Design of a minibinder against a GIN domain-containing protein

The target is a GIN domain-containing protein from *Sphingomonas aerolata*.

Target sequence: MKGMRLDLAVSGAGSLAVKDAQADQLNATVIGTGRMTLAGRSARARLTVSGPGLIDATALAVDDLVVMQDGVGETRASARRTAQVTNSGAGSVTVAGTAACTVRAAATGPVICGR

Starting binder sequence: SDSDGNLELELEKDPKTGEVDAKILLIDDKFDLKKEKKQIKKAQKKFPQVKINVKVDEDGNPSLELEFLPQ

Modelled complex:
Amino acid sequence: MKGMRLDLAVSGAGSLAVKDAQADQLNATVIGTGRMTLAGRSARARLTVSGPGLIDATALAVDDLVVMQDGVGETRASARRTAQVTNSGAGSVTVAGTAACTVRAAATGPVICGR
Amino acid sequence: SDSDGNLELELEKDPKTGEVDAKILLIDDKFDLKKEKKQIKKAQKKFPQVKINVKVDEDGNPSLELEFLPQ
């Protein structure tokens, strides 16, 4: 579907899997210990992990990506054009693909972008 | 925190532009599939182009799968 905006959130320990998404904007948030798995494509995506949870968006083809992570969780993503990563905790962020990356890390957590 | 299982599904289409806004929120420390069945059926009826599958994992936590179907 062209012109779709998806707002997705998991709060708590549950899981949400999304297959074959076709969006212009995808906003995904995990707060707590839960997890989210995203697949498909989106022109723009904003991924937020707060706490020890996980967003696995490696199967989501994204042109312009924003990742905001706080705590000890994990974000895995892919981006083709641009990526902005803010990692404020000890968790990890991995962004695959060809995107030009800007990393704003205020803490010790590893950020791998472009691998 | 001490909250009931909760699932919020909102799918809207802008009648002028055809743009679709979808909001899917899973808030759950203790998910109850019986309580959420009605909400899931309503969402599935509103948007037949999205398959909604919900189950409870081994630890009692909700697992929700959304599959967007091709046009």

Everything below about structure and binding was computed by models, and none of it has been tested at the bench.

1. The first variant was A22G + L25V + L64I + E67N. What these changes produced, where the target is concerned, was predicted to be essentially unaltered binding. A22 and L25 lie in the binder's strand 2, L64 and E67 in its strand 4. G22 kept the backbone hydrogen bonds to the target's R5 and D7, V25 still covered A9, and I64 still sat against L16 while pairing with S15 and A17. E67 had rested on K19 with its negative charge near D20; N67 kept the first contact and removed the like charge. The swaps were probably too conservative to matter. The starting design remained the running best.

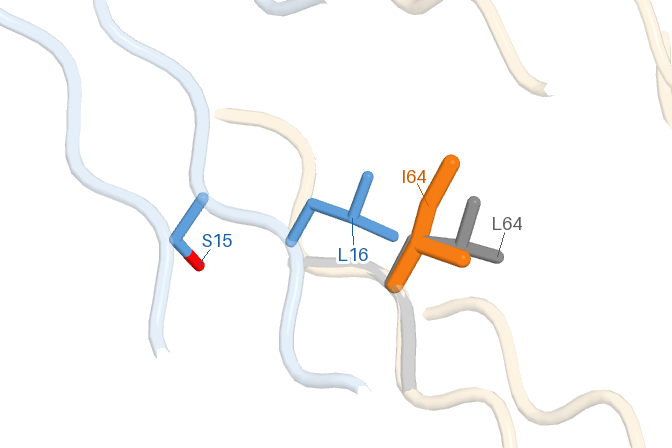
Close-up of L64I near target residues S15 and L16, with the old side chain in gray, the new one in orange and the target in blue. These views use one predicted model apiece and draw its polar contacts as dashes; the discussion ignores those that don't recur across predictions.

2. Next came L26I + D32E. So here's the deal with this variant: it was predicted to bind the target about the same. L26, in strand 2, pairs through its backbone with the target's A9 and S11, and its side chain lay on V10 and G14. I26 kept the pairing and the V10 contact but met L16 instead of G14. Residue 32, in a loop, had no lasting contact with the target in either form. One aliphatic side chain replacing another of equal size plausibly explains the small effect. Neither change was carried forward.

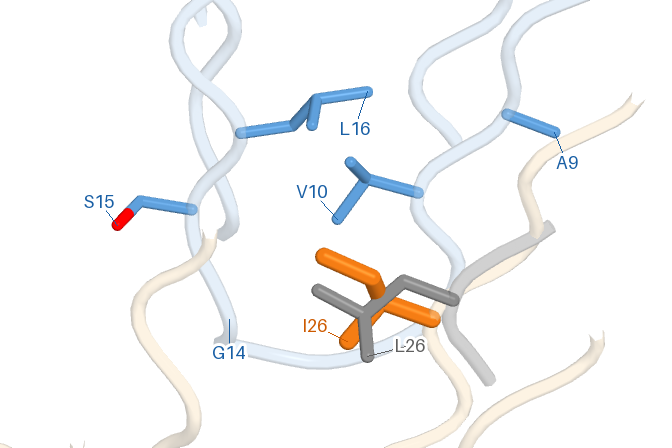
Close-up of L26I with target residues A9, V10, G14, S15 and L16.

3. The third variant was E19D + E65Q. Engagement of the target was predicted to persist unchanged. E19 begins strand 2, and D19 still lay against the target's G3. In strand 4, E65 had formed a salt bridge with K19 and rested on A17; the neutral Q65 lost the salt bridge and made only marginal contact with both. V20 also let go of M4, and L66 of V18. The contacts alone would suggest some loss, so they do not explain the result. The starting design stayed in place.

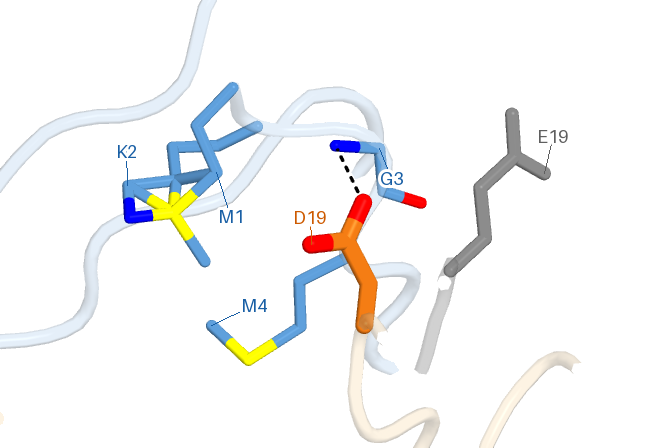
Close-up of E19D with target residues M1, K2, G3 and M4.

4. D21N + N61E followed. Relative to the running best, the pair seemed to leave complex formation with the target unaffected, according to the predictions. D21, in strand 2, had a salt bridge with the target's R5, which N21, lacking the charge, could not keep. At the start of strand 4, E61 sat on A13 just as N61 had. The R5 salt bridge may therefore contribute little, although a compensating effect from E61 cannot be excluded. Neither change was kept.

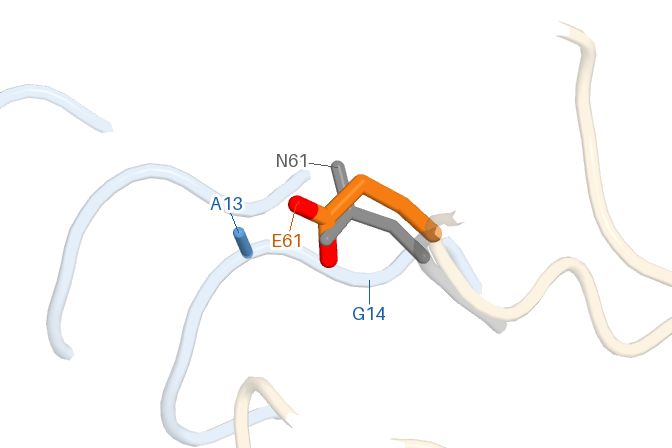
Close-up of N61E with target residues A13 and G14.

5. The next variant was I24A + L26I. With these changes in place, binding to the target was predicted to be about the same as for the running best. Both residues are in strand 2. I24 had covered the target's L8; A24 lost that contact but held its backbone hydrogen bonds to D7 and A9. I26 again stayed on V10 and reached L16. Contacts from V20 to M4 and from F68 to A21 disappeared. Perhaps the retained backbone pairing offset the smaller side chain. The starting design was still the running best.

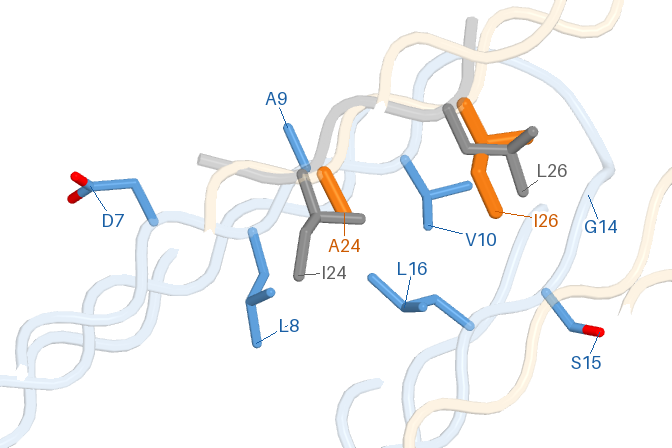
Close-up of I24A and L26I with target residues D7, L8, A9, V10, G14, S15 and L16.

6. Then came V20A + L66T. If the binder took on this pair, its engagement with the target was predicted to be impaired. V20, in strand 2, had touched the target's M4, and L66, in strand 4, had covered L16 and V18. A20 and T66 kept their backbone hydrogen bonds, but both side-chain contacts vanished. The likely reason is lost hydrophobic surface, though the pair does not show which position mattered more. Both changes were dropped.

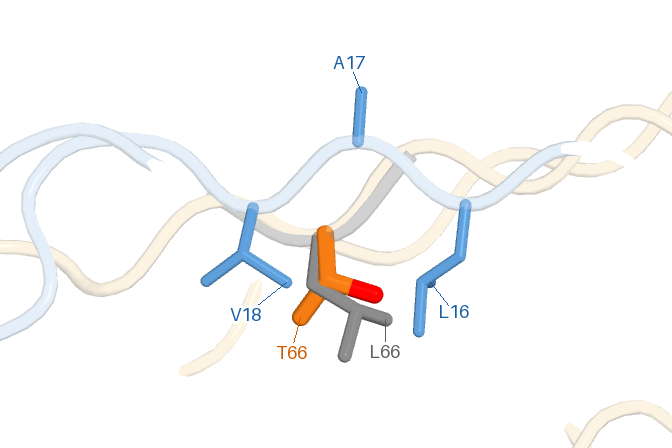
Close-up of L66T with target residues L16, A17 and V18.

7. The seventh variant combined A22V + L26M + D29N + L66R. What these changes produced, where the target is concerned, was predicted to be far weaker binding. The model could not place this binder reliably, so its new contacts cannot be read. Before the change, A22 paired with the target's R5 and D7, L26 lay on V10 and G14, and L66 covered L16 and V18; D29, in a loop, had no steady contact. R66 would put a positive charge where a hydrophobic side chain had been, which may have contributed, but four changes came together. None was retained.

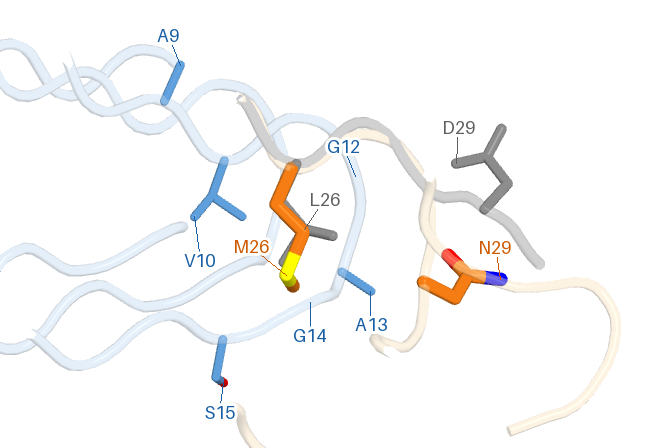
Close-up of L26M and D29N with target residues A9, V10, G12, A13, G14 and S15.

8. D28A was tried alone. So here's the deal with this variant: it was predicted to bind the target better. Residue 28 sits in the loop after strand 2, and its backbone hydrogen bond to the target's S11 was present before and after. The new methyl side chain also rested on G12 and A13. Replacing a charged group with a small nonpolar one beside these small residues is a plausible reason, and it apparently outweighed lost contacts from V20 to M4 and L66 to V18. A28 was carried forward.

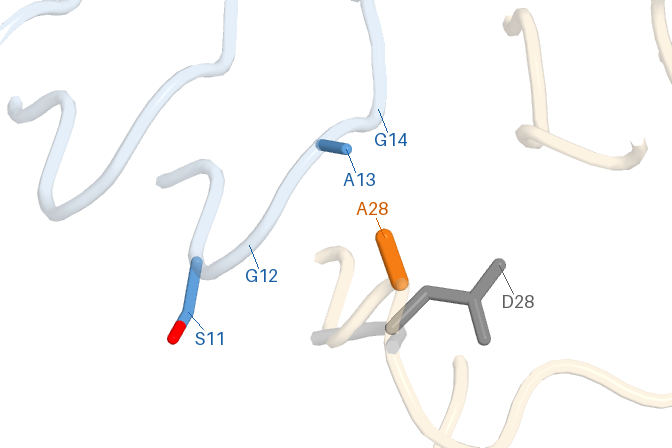
Close-up of D28A with target residues S11, G12, A13 and G14.

9. On that background came L26K + D29E. Engagement of the target was predicted to wane sharply. L26 had been paired with A9 and S11 and packed on V10 and G14; K26 made only fleeting contact with A9 and S11. E29, in the loop, gained a contact with the target's A13. Nearby, A22 lost its hydrogen bond to R5, I24 its hold on L8, and L25 its hold on A9. A charged lysine probably suited this nonpolar site poorly, though D29E was not separated from it. The running best kept L26 and D29.

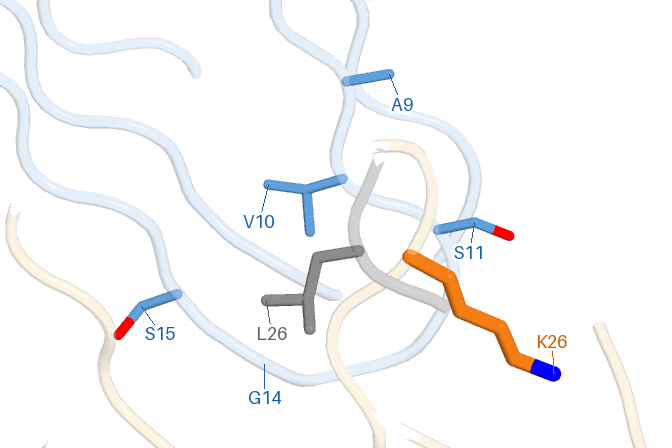
Close-up of L26K with target residues A9, V10, S11, G14 and S15.

10. The next variant was A22E + E67W. Relative to the running best, it seemed strongly to disfavor complex formation with the target, as modelled. E22 kept the backbone pairing with R5 and D7 while its side chain lay on the target's L6; W67 still covered K19. However, D21 lost a hydrogen bond to the backbone of R5, and E65 lost its contacts with A17 and K19. A charged side chain against L6 may have been one cost, and the bulk of W67 another. Both changes were rejected.

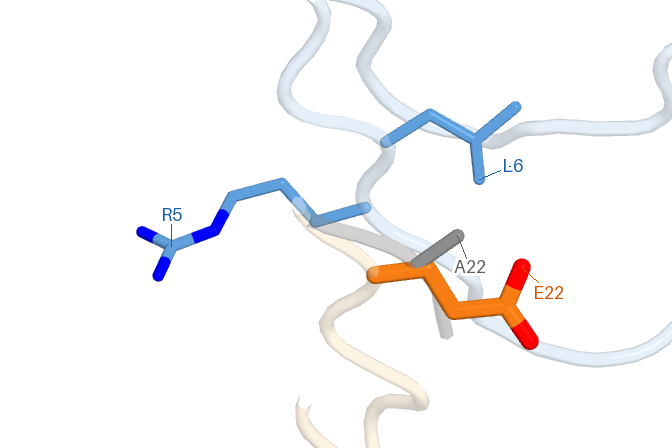
Close-up of A22E with target residues R5 and L6.

11. L25K + S63K came next. With both in place, binding to the target was predicted to be stronger than for the running best. K25, in strand 2, lay on the target's A9 as L25 had. In strand 4, S63 had hydrogen-bonded to S15, while K63 scarcely met it. L66 regained L16 and V18, and V20 regained its backbone hydrogen bond to R5, at the expense of contacts from L26 to V10 and E65 to A17. The recovered hydrophobic contacts may explain the gain, but the two lysines cannot be ranked. K25 and K63 joined A28 in the running best.

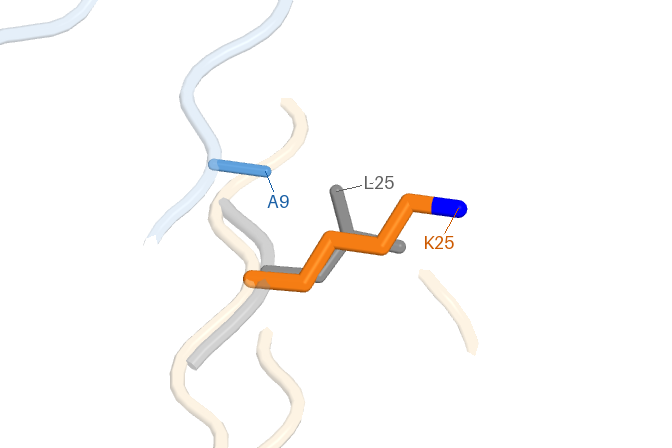
Close-up of L25K with target residue A9.

12. L26I was then tested alone. If the binder took on this change, its engagement with the target was predicted to be impaired. I26 kept the backbone hydrogen bonds to the target's A9 and S11, and neither side chain showed a firm contact in this background. The listed contacts do not explain the drop. L26 stayed.

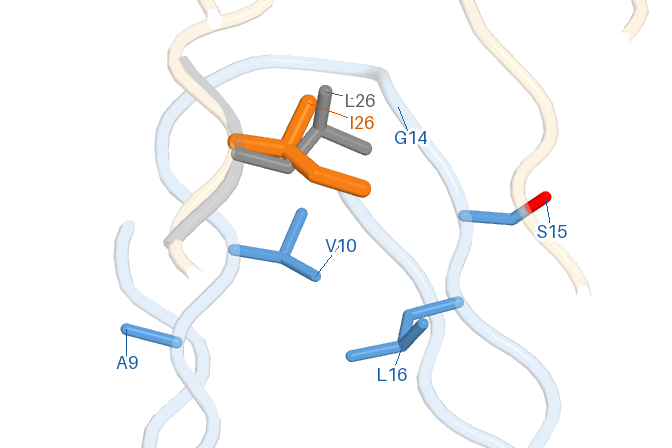
Close-up of L26I with target residues A9, V10, G14, S15 and L16.

13. The next variant was K25R + A28D + D29N + K63T. What these changes produced, where the target is concerned, was predicted to be weaker binding. R25 still covered the target's A9, N29 remained without steady contact, and T63 met S15 as weakly as K63 had. D28 kept the backbone hydrogen bond to S11 and the contact with G12, but lost A13. Restoring a charge beside small, nonpolar A13 is a likely contributor, in keeping with the earlier D28A result, but it was not isolated. All four changes were discarded.

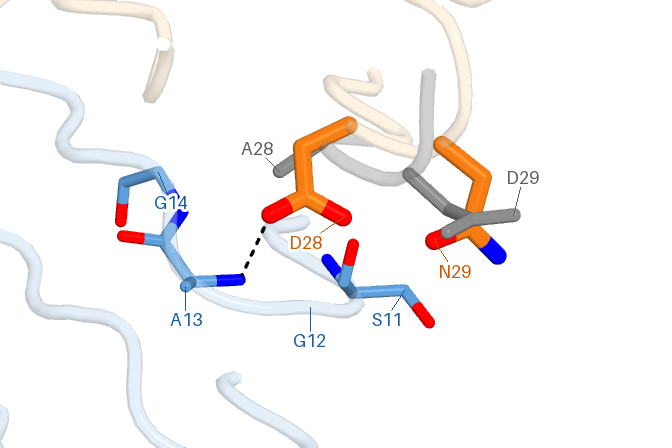
Close-up of A28D and D29N with target residues S11, G12, A13 and G14.

14. I24M + F68D followed. So here's the deal with this variant: it was predicted to bind the target far worse. M24 kept its pairing with D7 and A9 and reached L6 as well as L8. F68, at the end of strand 4, had covered the target's M4, L6, V18 and A21; D68 gave up all of these and brought a negative charge near D20. Losing that aromatic surface and adding like charge is the probable cause. I24 and F68 were retained.

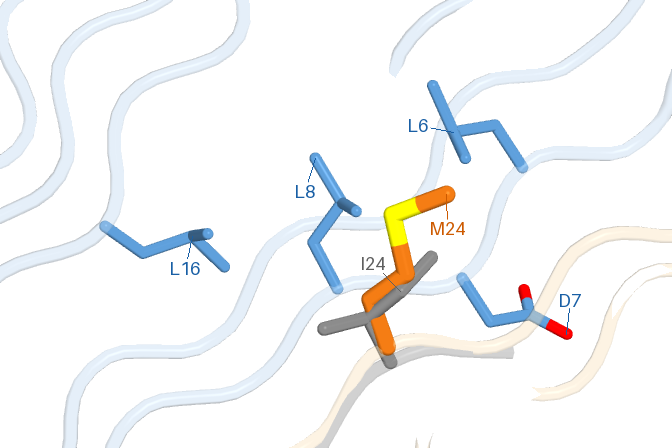
Close-up of I24M with target residues L6, D7, L8 and L16.

15. Then came L26E + E65D. Engagement of the target was predicted to wane. The modelled binder settled in a different position, so contacts cannot be compared one for one. E26 lost the pairing with A9 and S11 and sat near the target's D20, while D65 lost the salt bridge with K19 and lay on A9 instead. Like charge between E26 and D20 may have hurt. Neither change went forward.

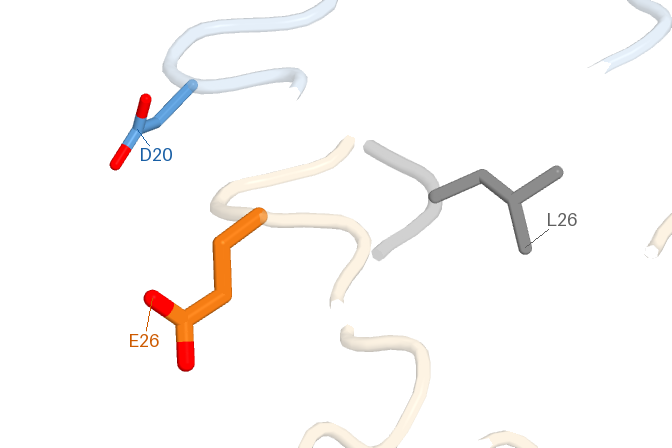
Close-up of L26E near target residue D20, with the old binder laid onto the new pose.

16. The next variant was L66M + E67P. Relative to the running best, it seemed strongly to disfavor complex formation with the target, again as a prediction. No reliable placement emerged, so the new contacts are unknown. Previously L66 had paired with A17 and K19 and covered L16 and V18, while E67 rested on K19. Proline, which lacks a backbone NH, often disrupts strands and may have done so here, but L66M is not cleared. The running best was unchanged.

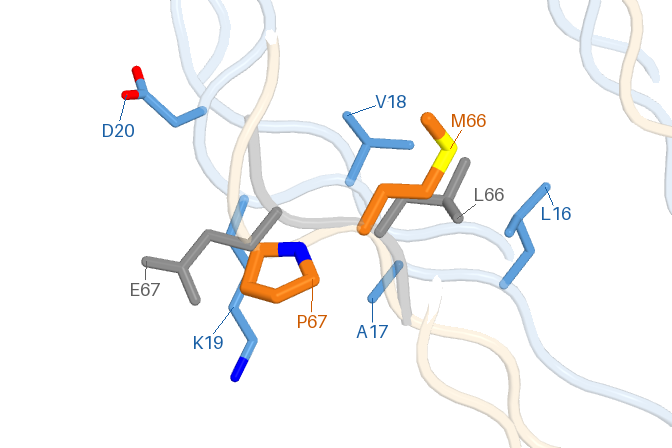
Close-up of L66M and E67P with target residues L16, A17, V18, K19 and D20.

17. L66W + E67Y was tried at the same two positions. With both in place, binding to the target was predicted to be weaker than for the running best. W66 kept the backbone pairing and V18 but lost L16; Y67 still lay on K19. F68 gained a contact with D20, while E65 lost its salt bridge with K19. The larger aromatic side chains may have disturbed their neighbors. L66 and E67 stayed.

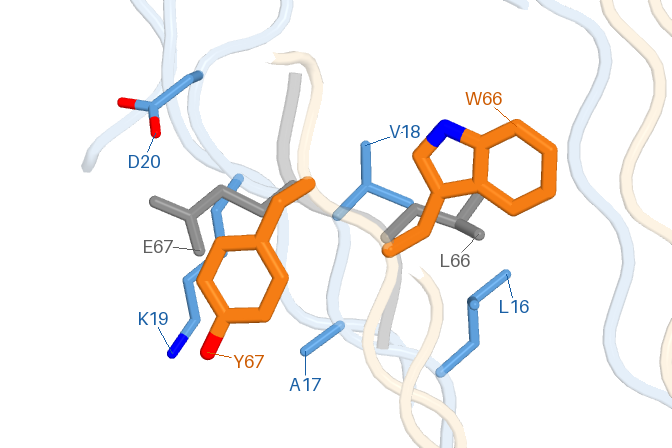
Close-up of L66W and E67Y with target residues L16, A17, V18, K19 and D20.

18. The next variant was N6G + L26I + I27D + L66I. If the binder took on these changes, its engagement with the target was predicted to be enhanced. G6, in a loop, made no steady contact, and D27 met the target's S11 as faintly as I27 had. I26 kept its pairing and now covered V10; I66 kept its pairing and L16 but lost V18. K25 formed a salt bridge with D7, whose opposite charge may have helped. L26I alone had been unfavorable, so the benefit depended on its companions or their combination. All four changes were carried forward.

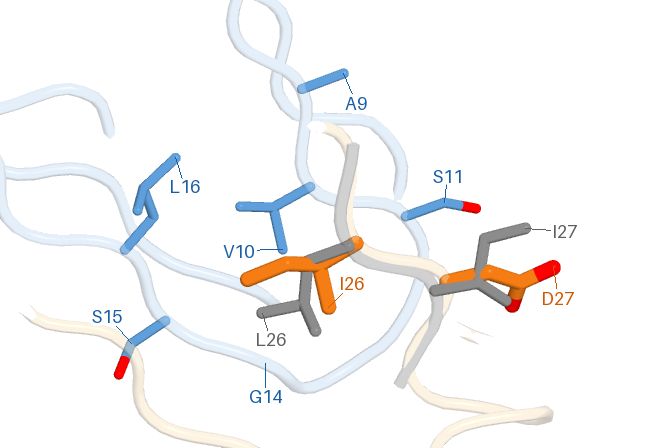
Close-up of L26I and I27D with target residues A9, V10, S11, G14, S15 and L16.

19. V20L + E36A came last. What these changes produced, where the target is concerned, was predicted to be tighter binding. V20 had only grazed the target's M4; the longer L20 covered it and restored a backbone hydrogen bond to R5. I66 regained V18, while I24 lost L16. Residue 36, in helix 1, had no steady contact before or after. Added hydrophobic contact with M4 is the likeliest reason, though E36A was not tested separately. Both changes were kept.

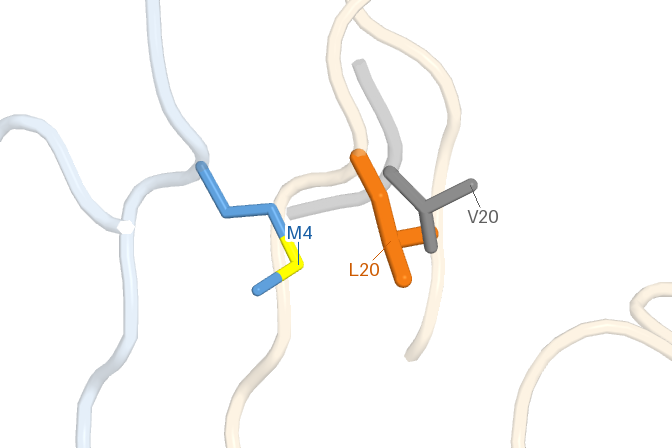
Close-up of V20L with target residue M4.

This last variant was the overall best, predicted to bind far better than the starting design.

Final binder sequence: SDSDGGLELELEKDPKTGELDAKIKIDADKFDLKKAKKQIKKAQKKFPQVKINVKVDEDGNPKLEIEFLPQ

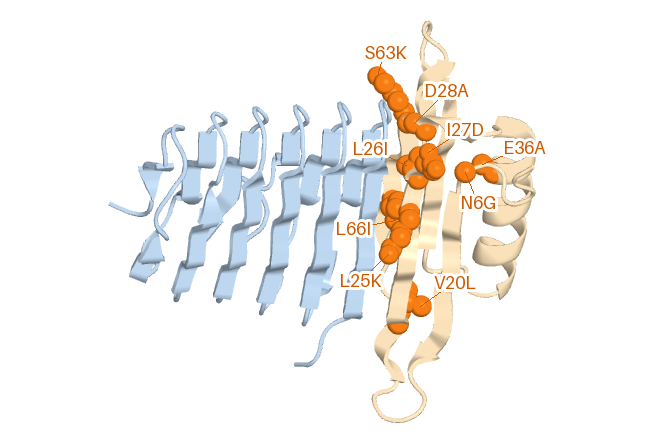
The whole final complex, with the target in pale blue, the binder in pale orange and the side chains that differ from the start shown as orange spheres.

What this target wants, as far as the predictions go, is a binder that lays strands 2 and 4 along it, with backbone pairing supported by well-chosen side chains. Positions 20, 26 and 66 favor aliphatic residues: leucine at 20 to cover M4, and leucine or isoleucine at 26 and 66, near V10, L16 and V18. Which of the two is better at 26 depended on the background. Charge at 26 or 66 appeared only in weakened variants, as did threonine, methionine and tryptophan at 66, always alongside other changes. Phenylalanine at 68 covers M4, L6 and V18, and the one variant with aspartate there fared far worse, though I24M accompanied it.

The clearest single lesson is at position 28, where small, uncharged alanine was favored over aspartate beside G12 and A13. Lysine at 25 can lie on A9 and reach D7, while valine was tolerated in place of the original leucine. Position 22 accepted glycine as well as alanine; valine and glutamate appeared only in much weaker combinations. Glutamate at 65 can pair with K19, yet glutamine was tolerated, so that salt bridge looks useful rather than essential. At 67, asparagine was tolerated, whereas tryptophan, tyrosine and proline all came in weakened pairs. The predictions therefore favor keeping the hydrophobic contacts, matching charge to K19 and D7, and avoiding added negative charge near D20.